Engineer: The target is the DUF7662 domain-containing protein from a Chloroflexota bacterium.
Target sequence: MPKYEPLREFLSGLPKGQKQVTLGFRRLEELLGDPLPPSALEYEQWWRGGRVKRGRIDANWQDQVQQRAWEEAGWTIDELDLLLKAVTFRRK
Starting binder sequence: MTKREILRRIQEKLERADEDNILKVAKEFLFKVVNYEDEFPEPVRRSIRRLRRFYRDIVKNGKAKDRRLLRRLKKAAKKTIRIVLEYLERQ

The two are predicted to dock like this:
Amino acid sequence: MPKYEPLREFLSGLPKGQKQVTLGFRRLEELLGDPLPPSALEYEQWWRGGRVKRGRIDANWQDQVQQRAWEEAGWTIDELDLLLKAVTFRRK
Amino acid sequence: MTKREILRRIQEKLERADEDNILKVAKEFLFKVVNYEDEFPEPVRRSIRRLRRFYRDIVKNGKAKDRRLLRRLKKAAKKTIRIVLEYLERQ
């Protein structure tokens, strides 16, 4: 199973009337069966897409497999809270 | 320790909190509940989500010394934790 398929399945299975869901990062790791990568804990661009060029770091997180997982389920990022370690998805 | 026991201890801290420590206690509550939040029905999830946004707006906008906002945060946190605990007791 692809690493982020459990997230796609979770979001796809939510009732049609539910427009938002918040997952704490530990809860998300439980759904995935794997830890989130360090980049997910540090860079908003890992979630929303974009490029980070800062000192030695030159990374581009456009069109990543994790992003496709929620986008294909019909969901997008509403809020990301790296302080409280949570992500809120919103149904398109 | 069960999630109800943890939340009741945080509720006691919220009751005693003043403007000097309400941000710390609200953060403790939000950090604990976020990993169970998706299991709650919409009214409960909505209350948690509104509280989290309020907390974040205070912190991100440099309002940590605004006494009026901190009093409102305490009131909101007490309401939300009561809603969560009442739901958990019915389960």
């Amino acid at each position: 199973m692809p690493k982020y398929e459990p997230l796609r399945e979770f979001l796809s299975g939510l009732p049609k009337g539910q427009k938002q869901v918040t997952l704490g990062f530990r809860r998300l790791e439980e759904l995935l069966g794997d830890p989130l990568p360090p980049s997910a804990l540090e860079y908003e661009q890992w979630w929303r897409g974009g490029r980070v060029k800062r000192g030695r770091i030159d990374a581009n997180w456009q069109d990543q497999v994790q992003q496709r997982a929620w986008e294909e389920a019909g969901w997008t990022i509403d809020e990301l809270d790296l302080l409280l370690k949570a992500v809120t998805f919103r149904r398109k | 320790m069960t999630k109800r026991e943890i939340l009741r201890r945080i509720q006691e801290k919220l009751e005693r909190a003043d403007e000097d420590n309400i941000l710390k206690v609200a953060k403790e509550f939000l950090f604990k509940v976020v990993n169970y939040e998706d299991e709650f029905p919409e009214p409960v999830r909505r209350s948690i989500r509104r509280l989290r946004r309020f907390y974040r707006d205070i912190v991100k906008n440099g309002k940590a010394k605004d006494r009026r906002l901190l009093r409102r945060l305490k009131k909101a946190a007490k309401k939300t934790i009561r809603i969560v605990l009442e739901y958990l007791e019915r389960q």
No experiment informs what follows: the structures and the binding effects are both computational predictions. The first candidate carries the mutation Y55H, in helix 3 of the binder. How does it compare with the starting design?

Analyst: Y55H is computed to be favorable, so it becomes the running best. The contacts don't explain why. Binder Y55 packs against target L84, whereas H55 only comes near target L83. Elsewhere, binder F31 gives up its packing on target K85, and binder R56 loses a salt bridge with target D81. The visible contacts shrink while the prediction improves.

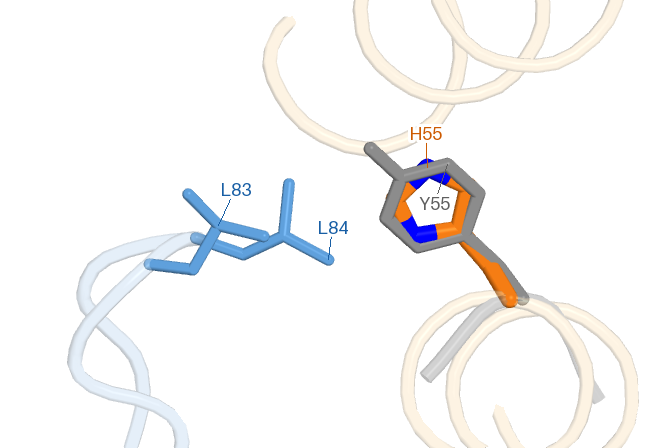
Close-up of Y55H, with the old side chain in gray, the new one in orange and target residues L83 and L84 in blue. In every panel, a dashed line is a polar contact in that particular model; a bond that most other predictions lack is treated as absent in the text.

Engineer: With H55 in place, the next candidate combines K27M/N35D in helix 2 with R49K in helix 3. What happens?

Analyst: The trio is computed to be neutral, and the running best stays as it was. M27 keeps the packing of K27 on target L83 and adds L84. D35 still hydrogen-bonds to the backbone of target R26 and R27, as N35 does, but it packs only on R26, losing G24 and R27. K49 keeps the hydrogen bond to target Q20 without the packing. Gains and losses may cancel, but the three mutations can't be judged separately.

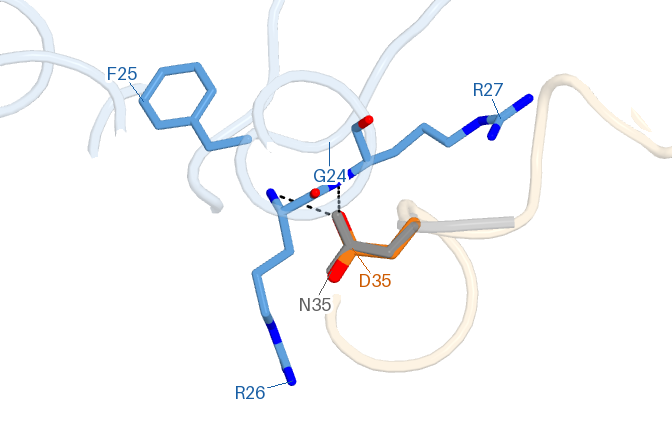
Close-up of N35D, with target residues G24, F25, R26 and R27.

Engineer: Now a single mutation, D38A in helix 2, which swaps an acidic side chain for a small nonpolar one. Does the running best tolerate it?

Analyst: D38A is computed to be unfavorable and is not kept. Binder D38 forms a salt bridge with target R27 and packs on R27 and L23. A38 has only marginal contact with target V21, T22 and L23, and neighboring N35 also loses its packing on R27. The likely reason is charge: alanine has none to offer the target's arginine.

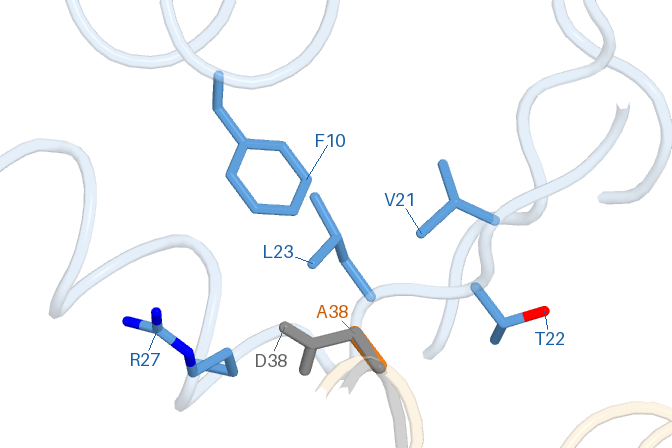
Close-up of D38A, with target residues F10, V21, T22, L23 and R27.

Engineer: One position along helix 2, the candidate is E39Y, trading an acid for a large aromatic. What is the prediction?

Analyst: Strongly unfavorable, by computation, so E39 stays. In the running best, E39 makes a salt bridge with target R27. Y39 still reaches R27, packing on it and hydrogen-bonding to it, but the ionic pairing is gone. Binder R56 also loses its salt bridge with target E79. Losing a negative charge beside an arginine probably contributes, though contact with R27 as such is not lost.

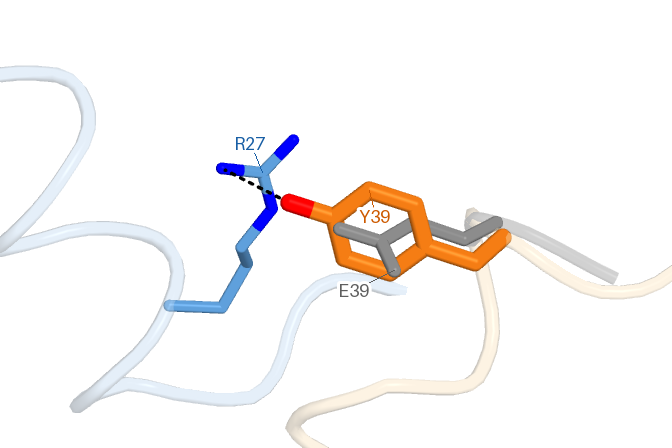
Close-up of E39Y, with target residue R27.

Engineer: The next candidate changes three helix 2 positions at once: N35T/E37R/E39L. How does that fare?

Analyst: This combination is computed to be strongly unfavorable, and the model finds no reliable placement for the binder. The running best has N35 hydrogen-bonding to the backbone of target R26 and R27, E37 packing on target T22, and E39 paired with target R27. With no dependable pose, the replacements have no contacts to compare. The set removes two negative charges and adds a positive one near target arginines, a plausible handicap, but blame can't be divided among the three.

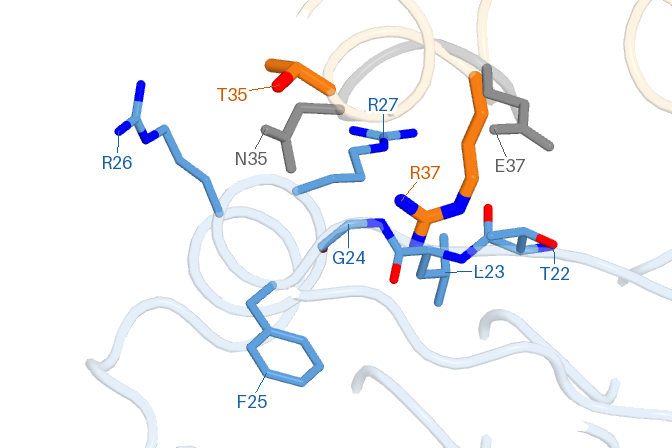
Close-up of N35T and E37R, laid onto the earlier design's pose, with target residues T22 through R27.

Engineer: What about E39D alone? It keeps the negative charge on a shorter side chain.

Analyst: E39D is also computed to be strongly unfavorable, and the running best is unchanged. The salt bridge between E39 and target R27 has no trustworthy counterpart, because the binding pose itself becomes uncertain. Aspartate's shorter reach is one possible reason, but the size of the drop is more than one contact readily explains.

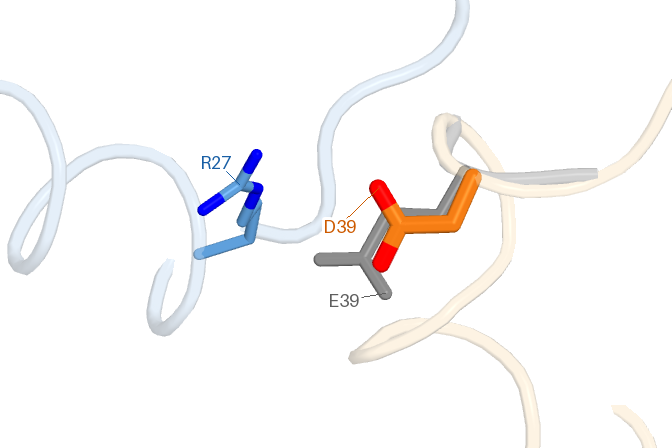
Close-up of E39D, laid onto the earlier design's pose, with target residue R27.

Engineer: The next candidate is L30V/E39D/R45Y: a trimmed nonpolar side chain and the shorter acid in helix 2, plus an aromatic in helix 3. Where does it land?

Analyst: It is computed to be strongly unfavorable, again without a dependable pose. In the running best, L30 packs on target L84, E39 pairs with target R27, and R45 is only marginally close to target Q18. E39D alone already gives a result of this kind, so it could account for this one. The candidate therefore says little about L30V or R45Y.

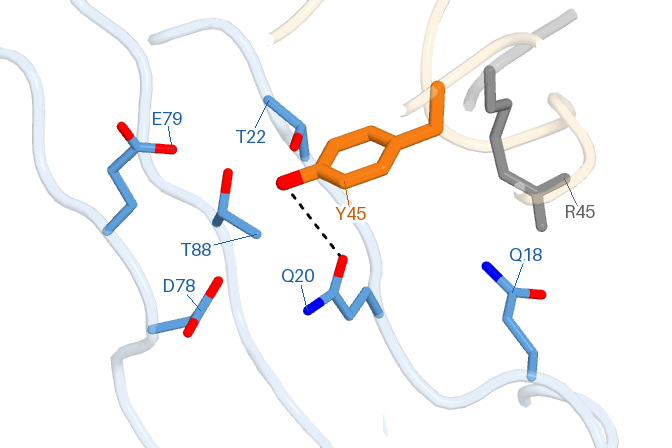
Close-up of R45Y, with target residues Q18, Q20, T22, D78, E79 and T88.

Engineer: Back to position 35 with a single mutation, N35E, which is longer and negatively charged. Is it an improvement?

Analyst: No, N35E is computed to be unfavorable, and N35 is retained. E35 still packs on target G24 and R26 and hydrogen-bonds to the backbone of R27. It loses the hydrogen bond to the backbone of R26 and the packing on R27. New packing by binder F31 on target K85 and by binder R45 on target Q18 doesn't rescue the prediction. The larger side chain may simply suit this spot less well than asparagine.

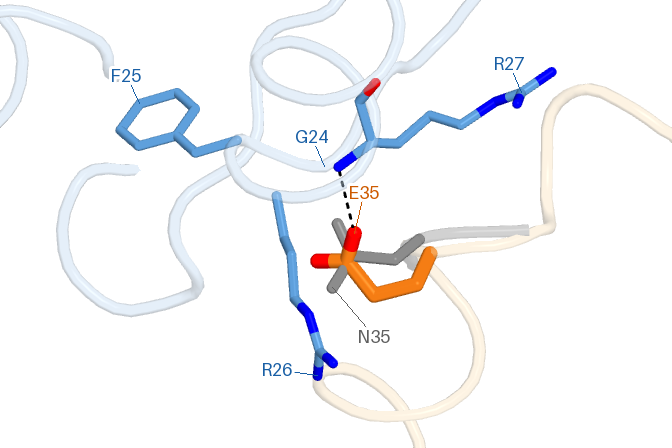
Close-up of N35E, with target residues G24, F25, R26 and R27.

Engineer: The next candidate is F31L/N35M in helix 2 with H55D in helix 3. What does the prediction say?

Analyst: Strongly unfavorable is the computed verdict, with no settled binding pose, so none of the three is carried forward. Before the change, F31 packs on target L84, N35 hydrogen-bonds to the backbone of target R26 and R27, and H55 sits near target L83. Methionine's nonpolar side chain can't replace N35's hydrogen bonds, which may matter here. The candidate doesn't isolate that effect from the other two mutations.

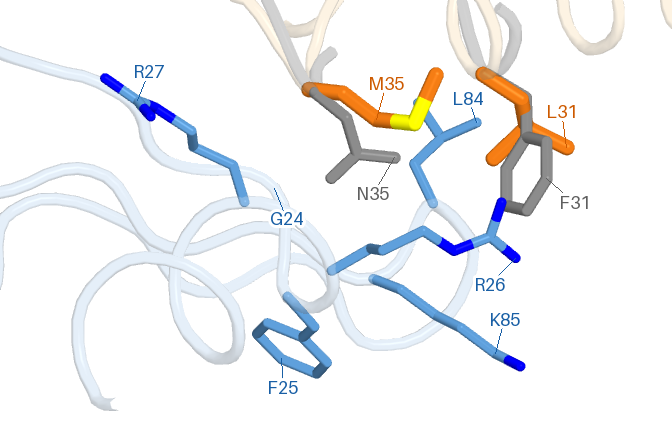
Close-up of N35M and F31L, laid onto the earlier design's pose, with target residues G24, F25, R26, R27, L84 and K85.

Engineer: In helix 3, R52K keeps the positive charge but changes the shape of the side chain. Does charge suffice?

Analyst: Apparently not: R52K is computed to be strongly unfavorable, and R52 remains. That arginine hydrogen-bonds to target T22 and packs on both T22 and L84. The lysine version has no confidently predicted pose, so its contacts can't be read. Arginine's larger polar end group may be what lysine fails to replace, since the charge is the same.

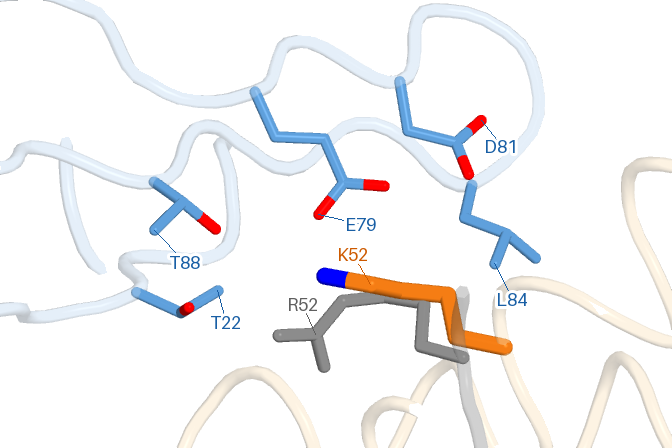
Close-up of R52K, with target residues T22, E79, D81, L84 and T88.

Engineer: Another triple: N35P/E39Y in helix 2 and R56Y in helix 3. What is the outcome?

Analyst: The triple is computed to be strongly unfavorable, and the complex has no credible pose. It replaces N35, which bonds to the backbone of target R26 and R27; E39, paired with target R27; and R56, paired with target E79. Proline commonly disrupts a helix, and E39Y alone is already strongly unfavorable, so there are at least two candidate causes. R56Y can't be judged from this result.

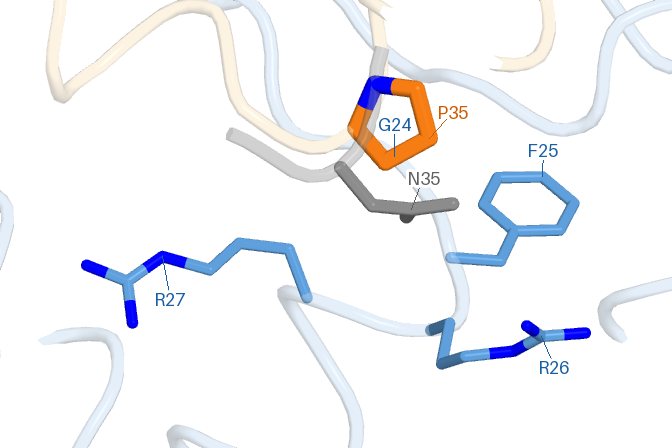
Close-up of N35P, laid onto the earlier design's pose, with target residues G24, F25, R26 and R27.

Engineer: Further along helix 3, V59R puts a long, positively charged side chain where a small nonpolar one was. How does it score against the running best?

Analyst: V59R is computed to be favorable and joins Y55H in the running best. V59 has no steady contact with the target, while R59 forms a salt bridge with target D81 and packs on target L83. Binder K27 also gains packing on target L84, and binder V34 on target A86. The new pairing of opposite charges is the likeliest source of the gain.

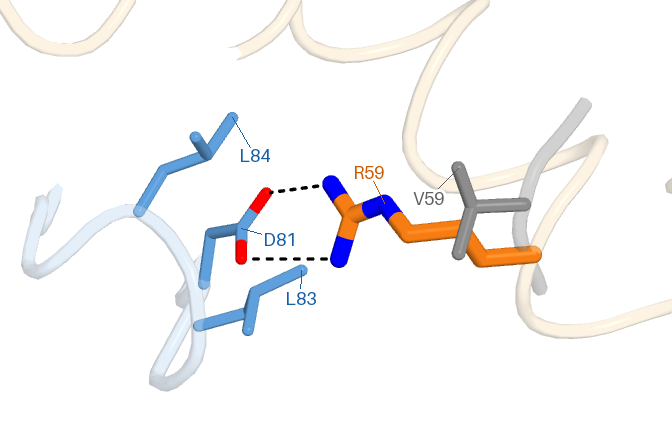
Close-up of V59R, with target residues D81, L83 and L84.

Engineer: With R59 present, D38A comes up again. Does the new background change its effect?

Analyst: It doesn't: D38A is computed to be unfavorable here too, and D38 stays. The same salt bridge with target R27 and packing on L23 and R27 give way to marginal contact with target V21, T22 and L23. The loss of charge remains the simplest explanation, and R59 doesn't compensate for it.

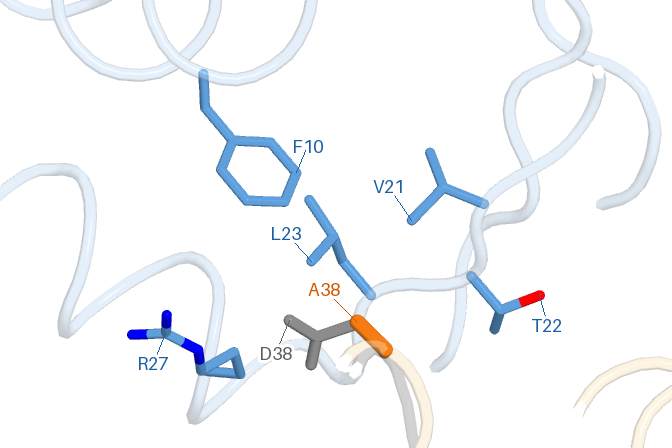
Close-up of D38A in the background containing R59, with target residues F10, V21, T22, L23 and R27.

Engineer: And E39D, also repeated in this background?

Analyst: Once more, E39D is computed to be strongly unfavorable, and no dependable pose emerges. This time E39 has only a marginal contact with target R27 in the running best, not a salt bridge. A lost salt bridge therefore can't be the whole story, and the listed contacts don't explain why the model is so sensitive here.

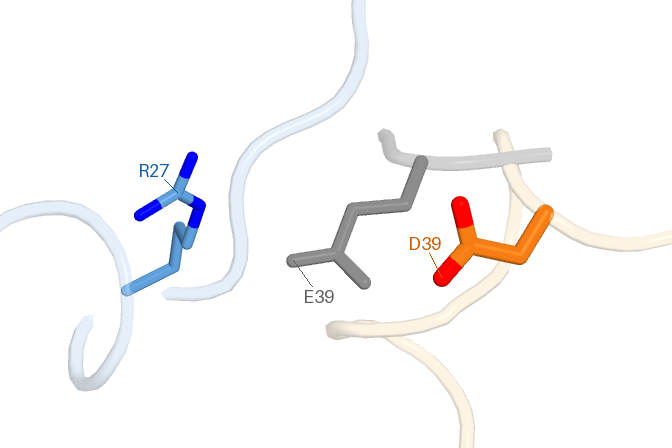
Close-up of E39D in the background containing R59, with target residue R27.

Engineer: Next is R56E in helix 3, a full reversal of charge. What does that do?

Analyst: R56E is computed to be strongly unfavorable, so R56 is kept. The arginine has a salt bridge with target E79, a hydrogen bond to the backbone of target L80, and packing on target D81. With glutamate, the predicted pose is no longer reliable. Placing a negative charge near two target acids should be repulsive, which fits the outcome.

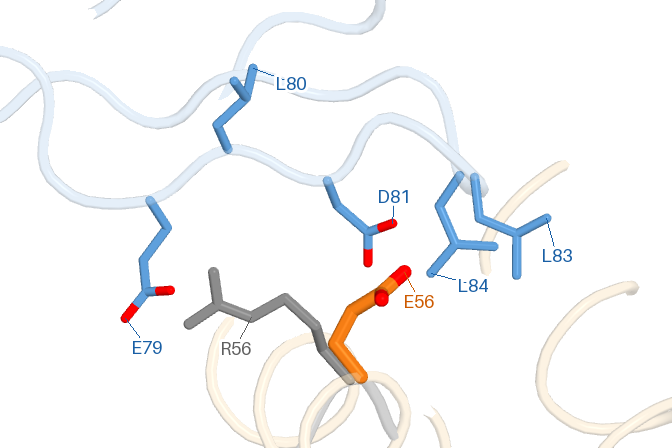
Close-up of R56E, laid onto the earlier design's pose, with target residues E79, L80, D81, L83 and L84.

Engineer: R56N is milder, being polar but uncharged. Is it acceptable?

Analyst: R56N is still computed to be unfavorable, though less severely than R56E. N56 hydrogen-bonds to target D81 but lacks the salt bridge with E79 and the hydrogen bond to the backbone of L80. The packing of binder K27 on target L84 and binder V34 on target A86 also disappears. A neutral, shorter side chain probably can't replace the arginine's pairing with acid.

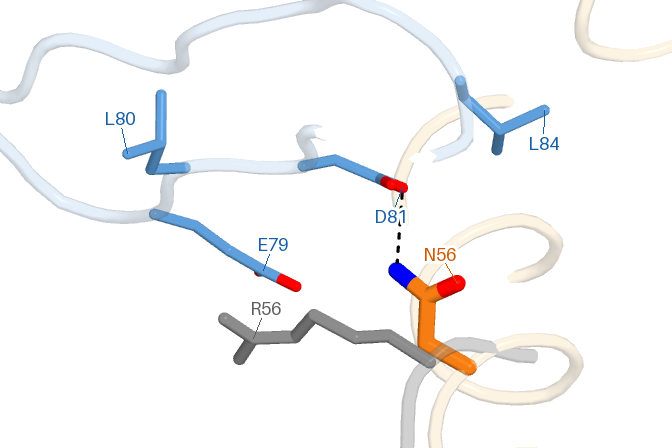
Close-up of R56N, with target residues E79, L80, D81 and L84.

Engineer: The next candidate joins D20G, in a loop, to F31Q/V34A in helix 2. What is the combined effect?

Analyst: Together they are computed to be favorable, and all three enter the running best beside H55 and R59. Q31 keeps packing on target L84 and adds a hydrogen bond to the backbone of L83, but gives up K85. A34 retains the backbone-to-backbone hydrogen bond with target G24 while losing packing on G24 and A86. Position 20 has no steady target contact before or after.

Other contacts shift as well. Binder E37 gains a hydrogen bond to target T22, D38 packs on target F10, and H55 packs on target L84, while R53 loses its salt bridge with target D78 and R56 its packing on D81. Q31's added polar contact may help, but no single mutation earns the credit.

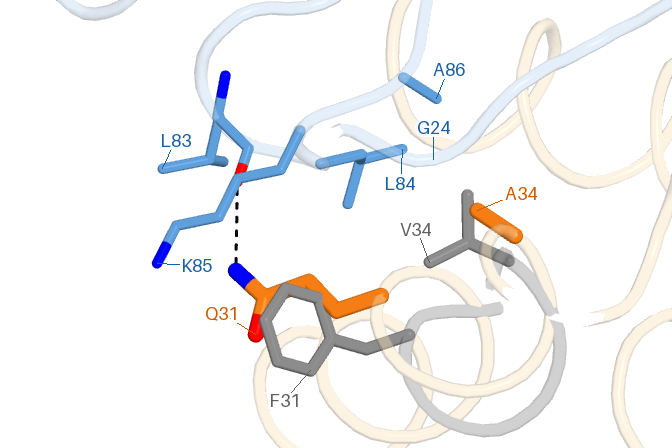
Close-up of V34A and F31Q, with target residues G24, L83, L84, K85 and A86.

Engineer: From there, a candidate puts D20 back through G20D and adds A34P in helix 2 and E86K in helix 4. How does it do?

Analyst: The combination is computed to be strongly unfavorable and yields no reliable pose, so G20, A34 and E86 stay. A34 holds the backbone-to-backbone hydrogen bond with target G24; G20 and E86 have no steady target contact. Proline's tendency to disrupt helices makes A34P a reasonable suspect, but the candidate doesn't prove it.

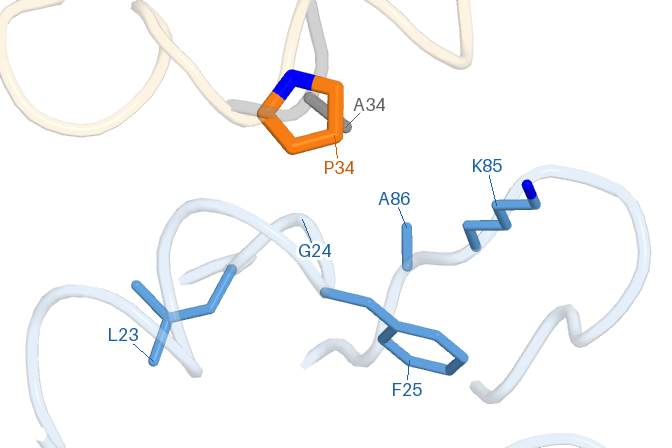
Close-up of A34P, laid onto the earlier design's pose, with target residues L23, G24, F25, K85 and A86.

Engineer: Finally, E37D in helix 2 shortens an acidic side chain by a small step. Does it matter?

Analyst: E37D is computed to be neutral, and the running best keeps E37. D37 still packs on target T22 but loses the hydrogen bond to it. Meanwhile, binder R52 gains a salt bridge with target E79 and a hydrogen bond to T88, and R53 regains its salt bridge with D78. Against that, R52 loses packing on target A86, and H55 on L84. These exchanges may roughly balance.

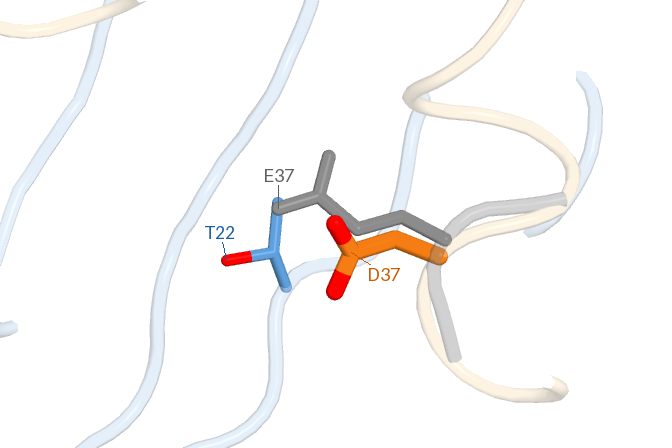
Close-up of E37D, with target residue T22.

Engineer: Which design is the overall best, then?

Analyst: It is the one carrying D20G/F31Q/V34A/Y55H/V59R, computed to be strongly favorable relative to the start.
Final binder sequence: MTKREILRRIQEKLERADEGNILKVAKEFLQKVANYEDEFPEPVRRSIRRLRRFHRDIRKNGKAKDRRLLRRLKKAAKKTIRIVLEYLERQ

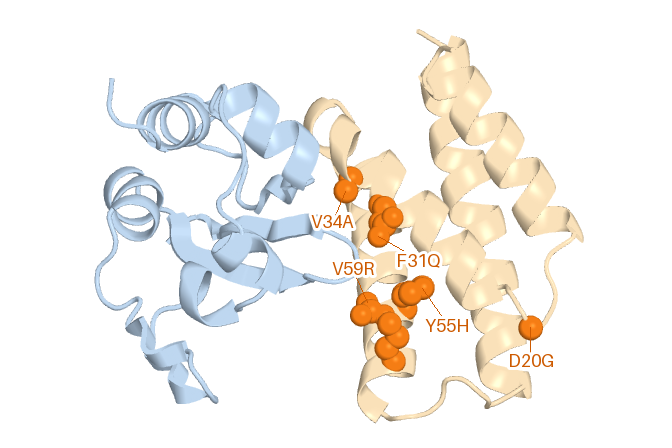
The whole final complex, with the target in pale blue, the binder in pale orange and the side chains that differ from the start as orange spheres.

Engineer: What does this target want from a binder, as far as the predictions go?

Analyst: They favor two helices with distinct jobs. Helix 2 meets the target's arginines. An acid at 38 is supported by both D38A results, and it pairs with target R27. Position 35 favors a compact polar side chain that bonds to the backbone of R26 and R27: N35 is best supported, N35E is unfavorable, and D35 appears only within a neutral trio. E39 should be left alone, since both tyrosine and aspartate are strongly unfavorable there, although its contacts don't fully say why. At 37, either acid looks acceptable beside target T22.

Helix 3 supplies positive charge to the target's acidic strand. R56 pairs with E79, and losing its charge is unfavorable, reversing it more so. R59 adds a pairing with D81. R52 should stay arginine, as lysine is strongly unfavorable. R53 also pairs with E79, but no candidate tests it.

Around target L83 and L84, the final design uses L30, Q31, K27 and H55. Q31 can pack and hydrogen-bond there, though its benefit is not isolated, and the gain from H55 has no clear contact explanation. A34 keeps the backbone link to target G24 with a small side chain.

The predictions advise against acids facing E79 and D81, and against losing the acid that faces R27. Proline within helix 2 is a reasonable thing to avoid, though it appears only in combinations. Binder K32 also sits close to target R26, a like-charge contact that remains untested.